User: The target is UPF0102 protein LFA_3775 from Legionella.

Target sequence: MITQQTGRVAEKKALAYLQEQGLKLVTCNYSCRLGEIDLIMRDREYLVFIEVRSRTNANYGGGLASITYSKKQKIIKATSHYLLKNRVQDKFPLRFDVISLDGASSSIVWLKDAFGMDY

Starting nanobody, numbered sequentially: QVQLVESGGGLVQAGGSLRLSCAASGFGFIPIVAWWYRQAPGKEREWVAAIIAFDGETWYADSVKGRFTISRDNAKNTVYLQMNSLKPEDTAVYYCNVLILRRGEPAYWYWGQGTQVTVSA

All structures and binding changes here are computational predictions, unconfirmed by measurement.

For the first trial, predict the consequence of W35L/D55Q/A107W for target engagement.

Model: Probably much weaker engagement. In the starting nanobody, CDR1's Trp35 rests against target Leu83, Leu84 and Gln89, CDR2's Asp55 forms a salt bridge with target Lys77, and CDR3's Ala107 shares a backbone hydrogen bond with target Leu94. The variant has no reliable pose, so lost surface, lost charge and added bulk are all possible causes. The start remains the reference, the best design so far.

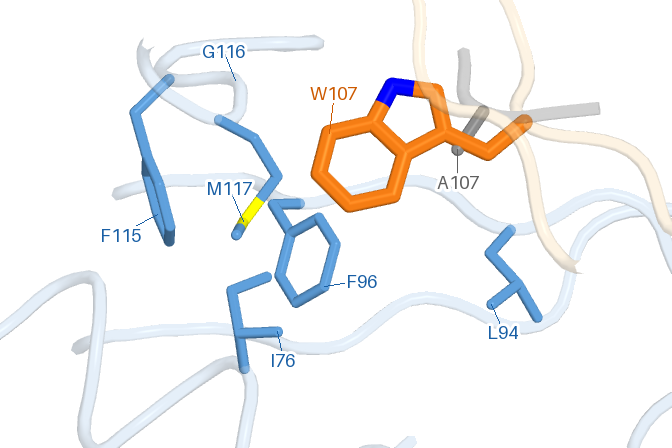
A107W near target Leu94, Phe96 and Phe115, with the old side chain gray, the new one orange and target residues blue. Dashes in these pictures mark polar contacts in a single prediction; only those that persist from model to model count as bonds in the text.

User: What's the verdict on G28L/F54L?

Model: Favourable: predicted binding improves, and this becomes the reference. In CDR2, Leu54 keeps the phenylalanine's contacts with target Gln73 and Lys77 and adds Ile76, perhaps fitting that helix more closely. CDR1 position 28 makes no lasting contact either way. Binder Val33, Leu99 and Arg103 gain contacts, though Asp55 loses its salt bridge. Neither change can be credited alone.

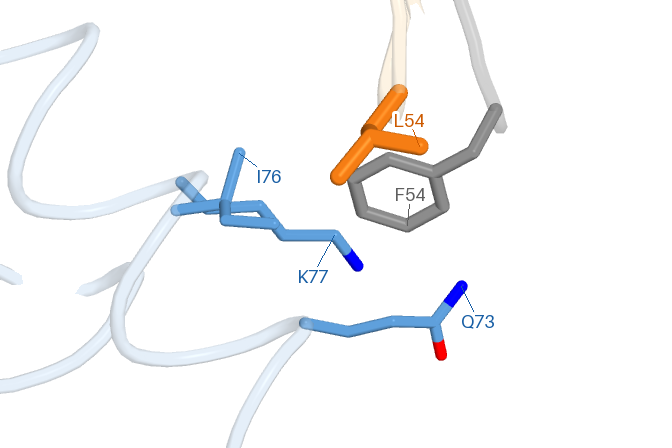
F54L beside target Gln73, Ile76 and Lys77.

User: Does N97I/G104I help or hurt?

Model: It is predicted to hurt, so both CDR3 changes are dropped. Binder Asn97 grazes target Asp90, whereas isoleucine has no stable partner. The backbone hydrogen bond at binder position 104 moves from target Phe115 to Asp113, and framework Trp111 loses its hydrogen bond to target Asp90. Replacing a flexible glycine with a branched residue may reshape the loop.

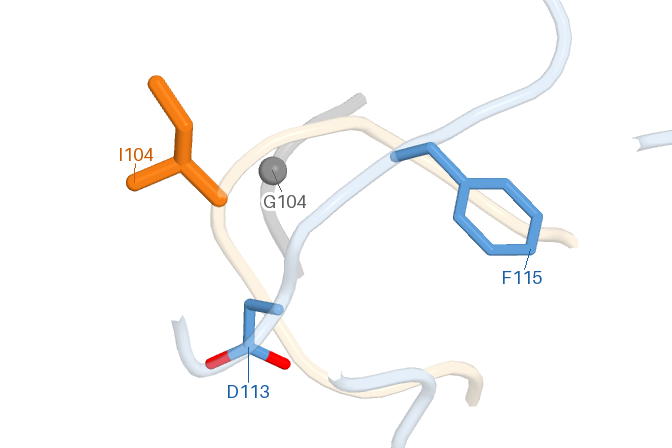
G104I with target Asp113 and Phe115.

User: For V33M/E105H/A107W, indicate the direction of any change in binding.

Model: Sharply downward in the prediction, with no dependable pose. In the reference, which stays, CDR1's Val33 touches target Ser80, CDR3's Glu105 skims target Asp113, and Ala107 pairs with the backbone of target Leu94. Tryptophan at 107 also appears in the first trial, which suggests crowding without isolating it.

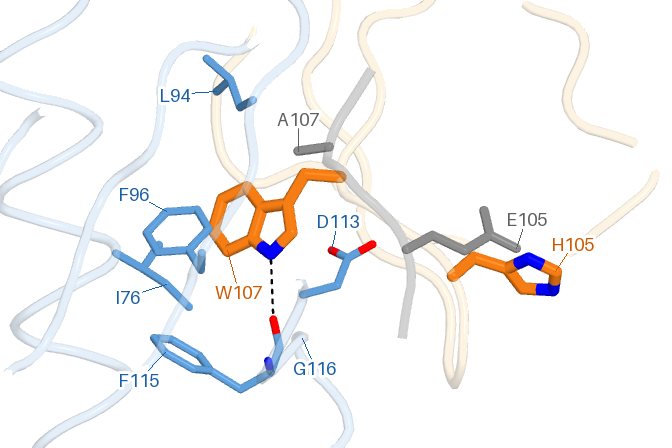
A107W and E105H near target Leu94, Phe96, Asp113 and Phe115.

User: Tighter or looser binding after R103I/P106W/A107L?

Model: Much looser, as modelled, so the reference stands. These changes rewrite the CDR3 stretch where Arg103 meets target Gly116, Pro106 lies against target Tyr46 and Asp113, and Ala107 bonds to target Leu94. No convincing pose emerges. Larger neighbours at 106 and 107 could keep the two backbones apart.

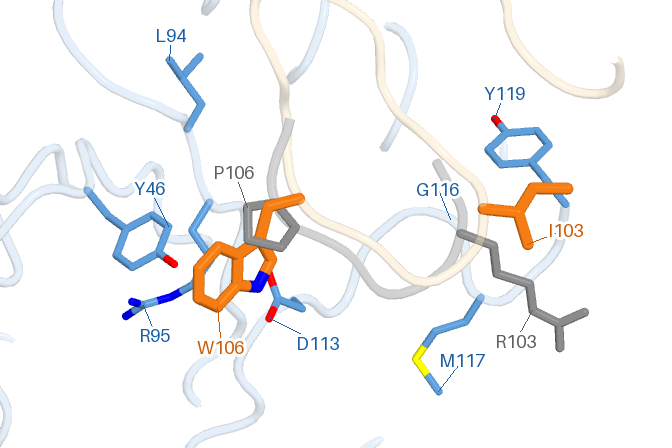
R103I and P106W, overlaid on the earlier design's pose, near target Tyr46, Asp113 and Gly116.

User: How should P31L/A53M/G56P be ranked against the reference?

Model: Above it in predicted binding, making it the new reference. Position 31 in CDR1 and positions 53 and 56 in CDR2 have no persistent target contact before or after, so direct contacts don't explain this. Altered loop shapes might: binder Ile32 gains a backbone hydrogen bond to target Ser80, Ile52 reaches target His81, and Asp55 forms a salt bridge with target Arg33.

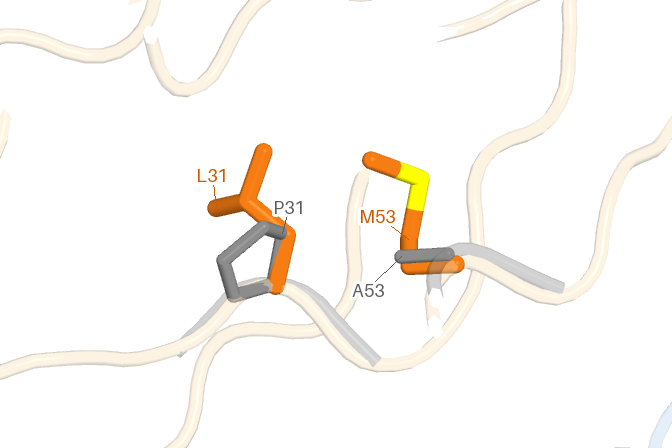
P31L and A53M, with no target residue near enough to draw.

User: Predict the consequence of F29Y/I52V/N97S.

Model: Probably weaker engagement, leaving the reference in place. CDR2's Ile52 lies along target Ser80, His81 and Leu84; the shorter valine keeps Ser80 and finds Leu34 but loses the rest, plausibly covering the helix less well. In CDR3, Ser97 trades the asparagine's contact with target Asp90 for a hydrogen bond to Gln89, and binder Trp111 again loses its bond to Asp90. CDR1 position 29 stays uninvolved.

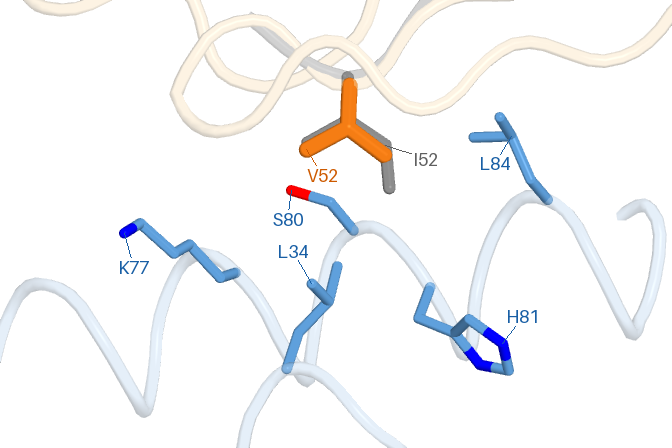
I52V near target Leu34, Ser80, His81 and Leu84.

User: What's the verdict on W35Y/W59F/W109R?

Model: Unfavourable, with weaker binding expected, so the tryptophans stay. Binder Tyr35 and CDR2's Phe59 still touch target Leu84 but lose Gln89 and His81, respectively. CDR3's Arg109 stays beside target Asp90, yet gives up the tryptophan's contact with Gln89 and its hydrogen bond to the Phe92 backbone. Broad indole rings seem to suit this surface, and arginine forms no compensating salt bridge.

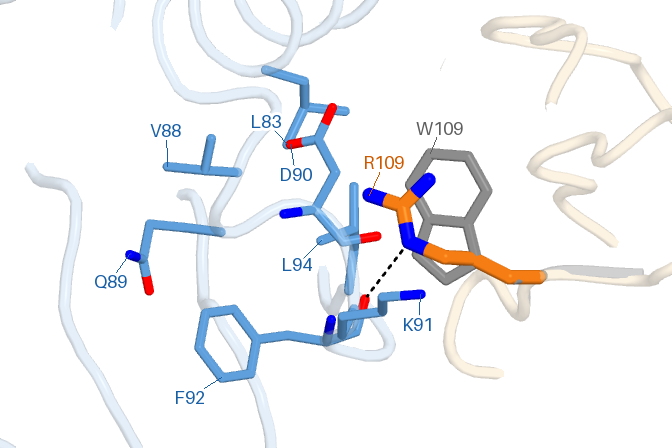
W109R near target Gln89, Asp90 and Phe92.

User: Does F29L/V33I/P106A help or hurt?

Model: Neither, by prediction, and the reference is kept. Binder position 33 shifts from target Ser80 to the hydrophobic Leu83 and Leu84. Ala106 retains the proline's contact with target Tyr46 and makes a backbone hydrogen bond to Asp113, while binder position 29 still has no regular partner. These modest changes may be tolerated individually or may offset one another.

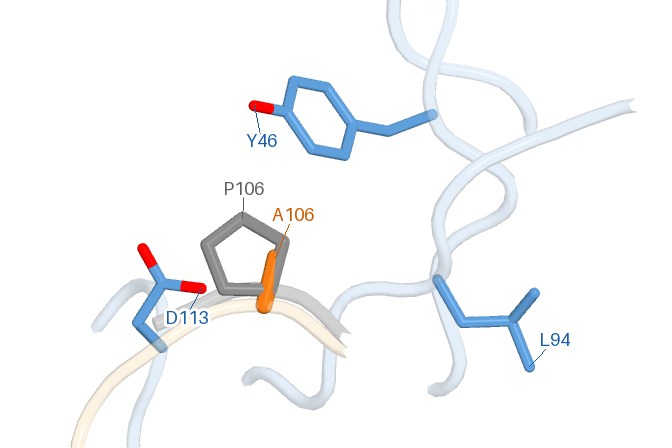
P106A beside target Tyr46 and Asp113.

User: Which direction does binding take with I32T/W35Y/A107M?

Model: Steeply downward in the model, so none is kept. In CDR1, the smaller, polar Thr32 holds on to target Ile76 and Ser80 but loses the isoleucine's contact with Phe96. Binder Tyr35 preserves the tryptophan's partners, and Met107 keeps its backbone bond while adding contact with target Leu94 and Phe96. A weakened hydrophobic patch may contribute, but the contacts don't account for so large a drop.

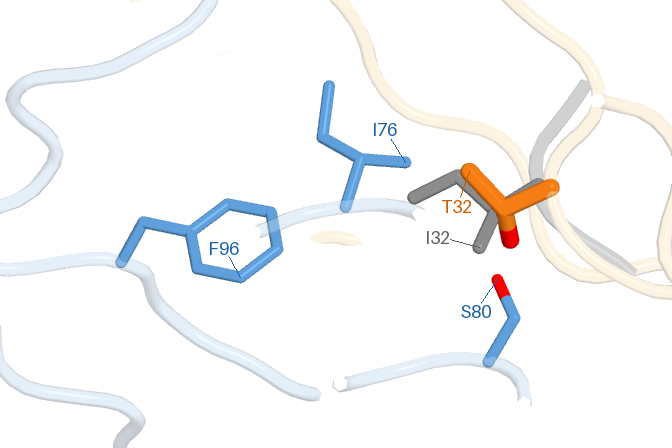
I32T near target Ile76, Ser80 and Phe96.

User: Tighter or looser after L101W/P106R/Y108I?

Model: Far looser, the prediction says, and the reference holds. In CDR3, Trp101 spreads beyond the leucine's partner, target Phe96, to Ile76 and Phe115 through Met117. Arg106 adds a hydrogen bond to target Tyr46 and a salt bridge with Asp113. But Ile108 loses the tyrosine's contact with target Pro93, and the backbone bonds of binder Ile32 and Ala107 disappear. The added bulk may win contacts while unseating the loops.

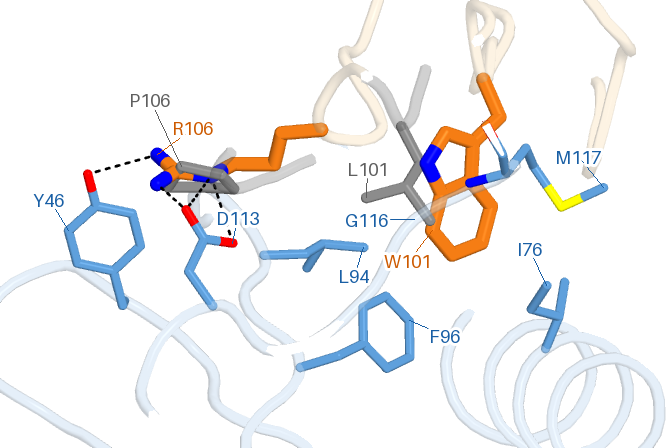
L101W and P106R near target Tyr46, Ile76, Phe96 and Asp113.

User: Where does L28T/I32F rank against the reference?

Model: Below it in predicted binding, so it is set aside. Binder Phe32 keeps target Ile76 and Phe96 and adds Thr79, but loses the backbone hydrogen bond to Ser80. Binder Leu101 also leaves Phe96, perhaps displaced by the ring. Position 28 has no lasting target contact, though an indirect effect remains possible.

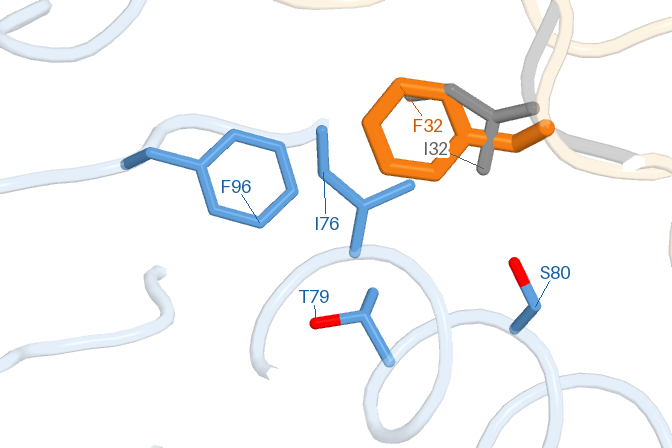
I32F beside target Ile76, Thr79, Ser80 and Phe96.

User: Predict what E57I/R103H/Y108E does to engagement.

Model: It probably weakens it, and the reference is unchanged. CDR2's Glu57 forms a salt bridge with target Arg33, which isoleucine exchanges for contact with Leu34. Binder His103 sits against target Gly116 and Met117, where arginine only brushes the loop. Binder Glu108 hardly reaches target Pro93, which the tyrosine covers. Losing the charge pair and the aromatic contact may outweigh the gains.

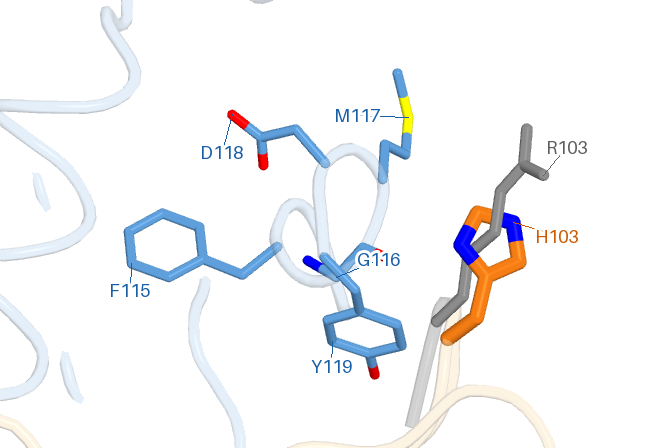
R103H near target Phe115, Gly116 and Met117.

User: What's the verdict on I30F/I32F/L99P?

Model: Favourable: computed binding improves, and this is the new reference. CDR1's Ile30 only grazes target Ile76, while Phe30 settles against both Ile76 and Tyr119. Binder Phe32 keeps Ile76 but gives up Phe96 and the Ser80 bond. Pro99 preserves the leucine's contact with target Leu94 and may stiffen CDR3, as binder Trp35 and Trp109 gain target Leu83 and Leu94, respectively. I32F also occurs in a weaker variant, so its companions likely matter.

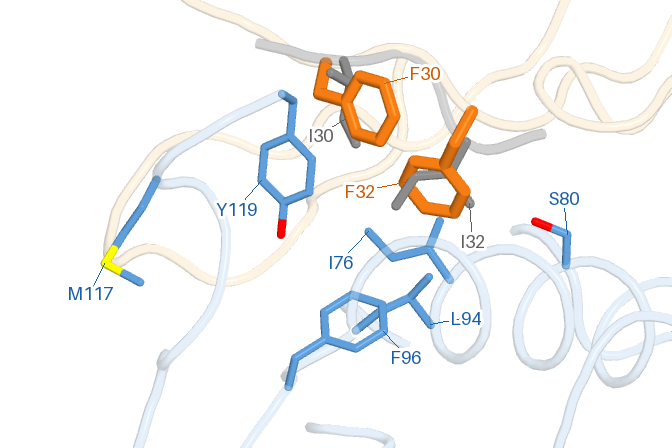
I32F and I30F near target Ile76, Phe96 and Tyr119.

User: Does F32L/R102H/A107P help or hurt?

Model: It is expected to hurt badly, so it is discarded. Binder Leu32 regains the backbone bond to target Ser80 but loses Ile76, and CDR3's His102 loses the arginine's faint touch on target Phe115 and Gly116. Pro107 loses all contact with target Leu94, and binder Gly104's backbone bond to Phe115 goes too. Proline lacks a backbone NH, which could disrupt this pairing.

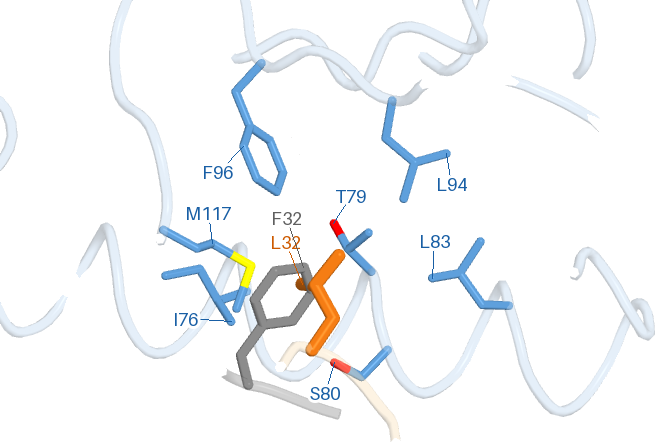
F32L near target Ile76, Ser80 and Phe96.

User: For F32I/L54Y, indicate the direction of any change in binding.

Model: Strongly downward, as predicted, so the reference remains. Binder Ile32 touches target Ile76 just as phenylalanine does. Tyr54, however, loses the leucine's contact with target Lys77 and scarcely reaches Gln73. The pose shifts, with binder Ile52 leaving target Leu84 and Asn97 leaving Asp90. An aromatic ring may fit poorly at 54, consistent with the F54L trial, though neither isolates it.

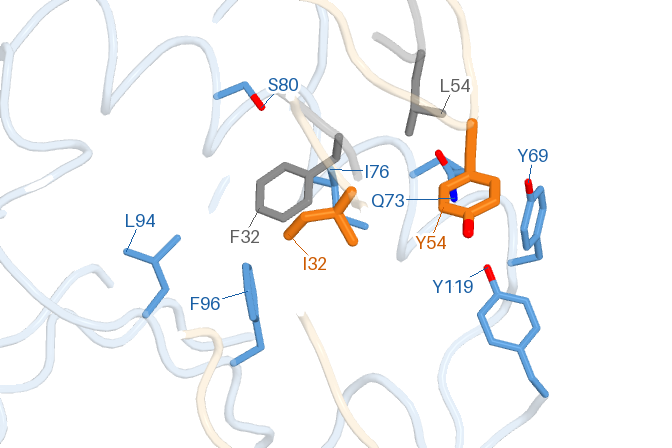
F32I and L54Y near target Gln73, Ile76 and Ser80.

User: Tighter or looser after D55H/P106H/W109Y?

Model: Much looser by prediction, with no trustworthy pose, so the reference stays. The changes remove binder Asp55's salt bridge with target Arg33, enlarge position 106 beside target Tyr46 and Asp113, and replace Trp109, which spans target Leu83, Gln89, Asp90 and Leu94 and bonds to the Phe92 backbone. Any of these could contribute.

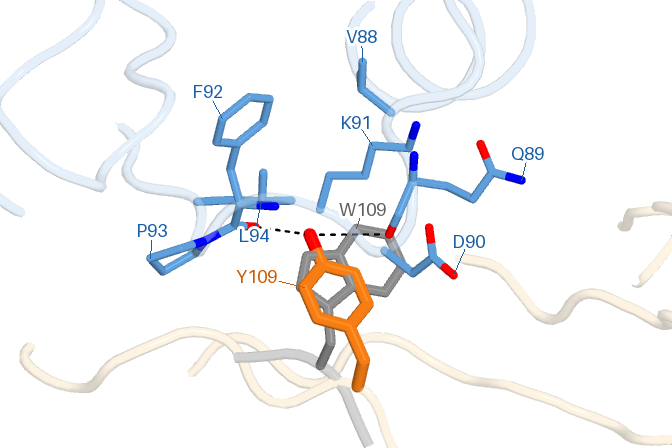
W109Y near target Gln89, Asp90, Phe92 and Leu94.

User: Which design is best overall?

Model: The one carrying G28L/I30F/P31L/I32F/A53M/F54L/G56P/L99P. It has a confidently modelled interface and is predicted to bind far better than the start.

Final sequence: QVQLVESGGGLVQAGGSLRLSCAASGFLFFLFVAWWYRQAPGKEREWVAAIIMLDPETWYADSVKGRFTISRDNAKNTVYLQMNSLKPEDTAVYYCNVPILRRGEPAYWYWGQGTQVTVSA

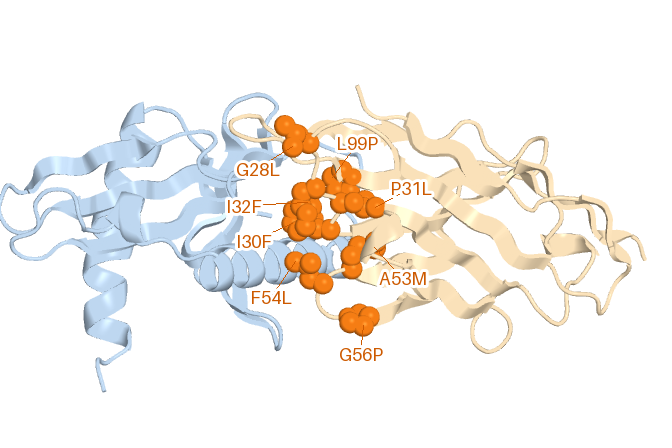
The final complex, with the target pale blue, the binder pale orange and side chains differing from the start as orange spheres.

User: What does this target want from a binder?

Model: The predictions favor hydrophobic coverage of the target helix running through Ile76, Ser80 and Leu84: binder phenylalanines together at 30 and 32, isoleucine at 52, leucine at 54, and tryptophans at 35 and 59. They also favor acidic binder residues at 55 and 57 facing target Arg33, with Asn97, Trp109 and Trp111 against the loop around target Asp90.

In CDR3, they favor Gly104 and Ala107 pairing with the backbone of target Phe115 and Leu94, a compact proline or alanine at 106, and tyrosine at 108 over target Pro93.

They disfavor enlarging 106, swapping out the interface tryptophans and, most consistently, replacing Ala107, since every variant that does so is predicted to bind far worse. Because the changes come in groups, each preference is an inference, but extra contacts appear to be worth little when they cost CDR3 its backbone pairing.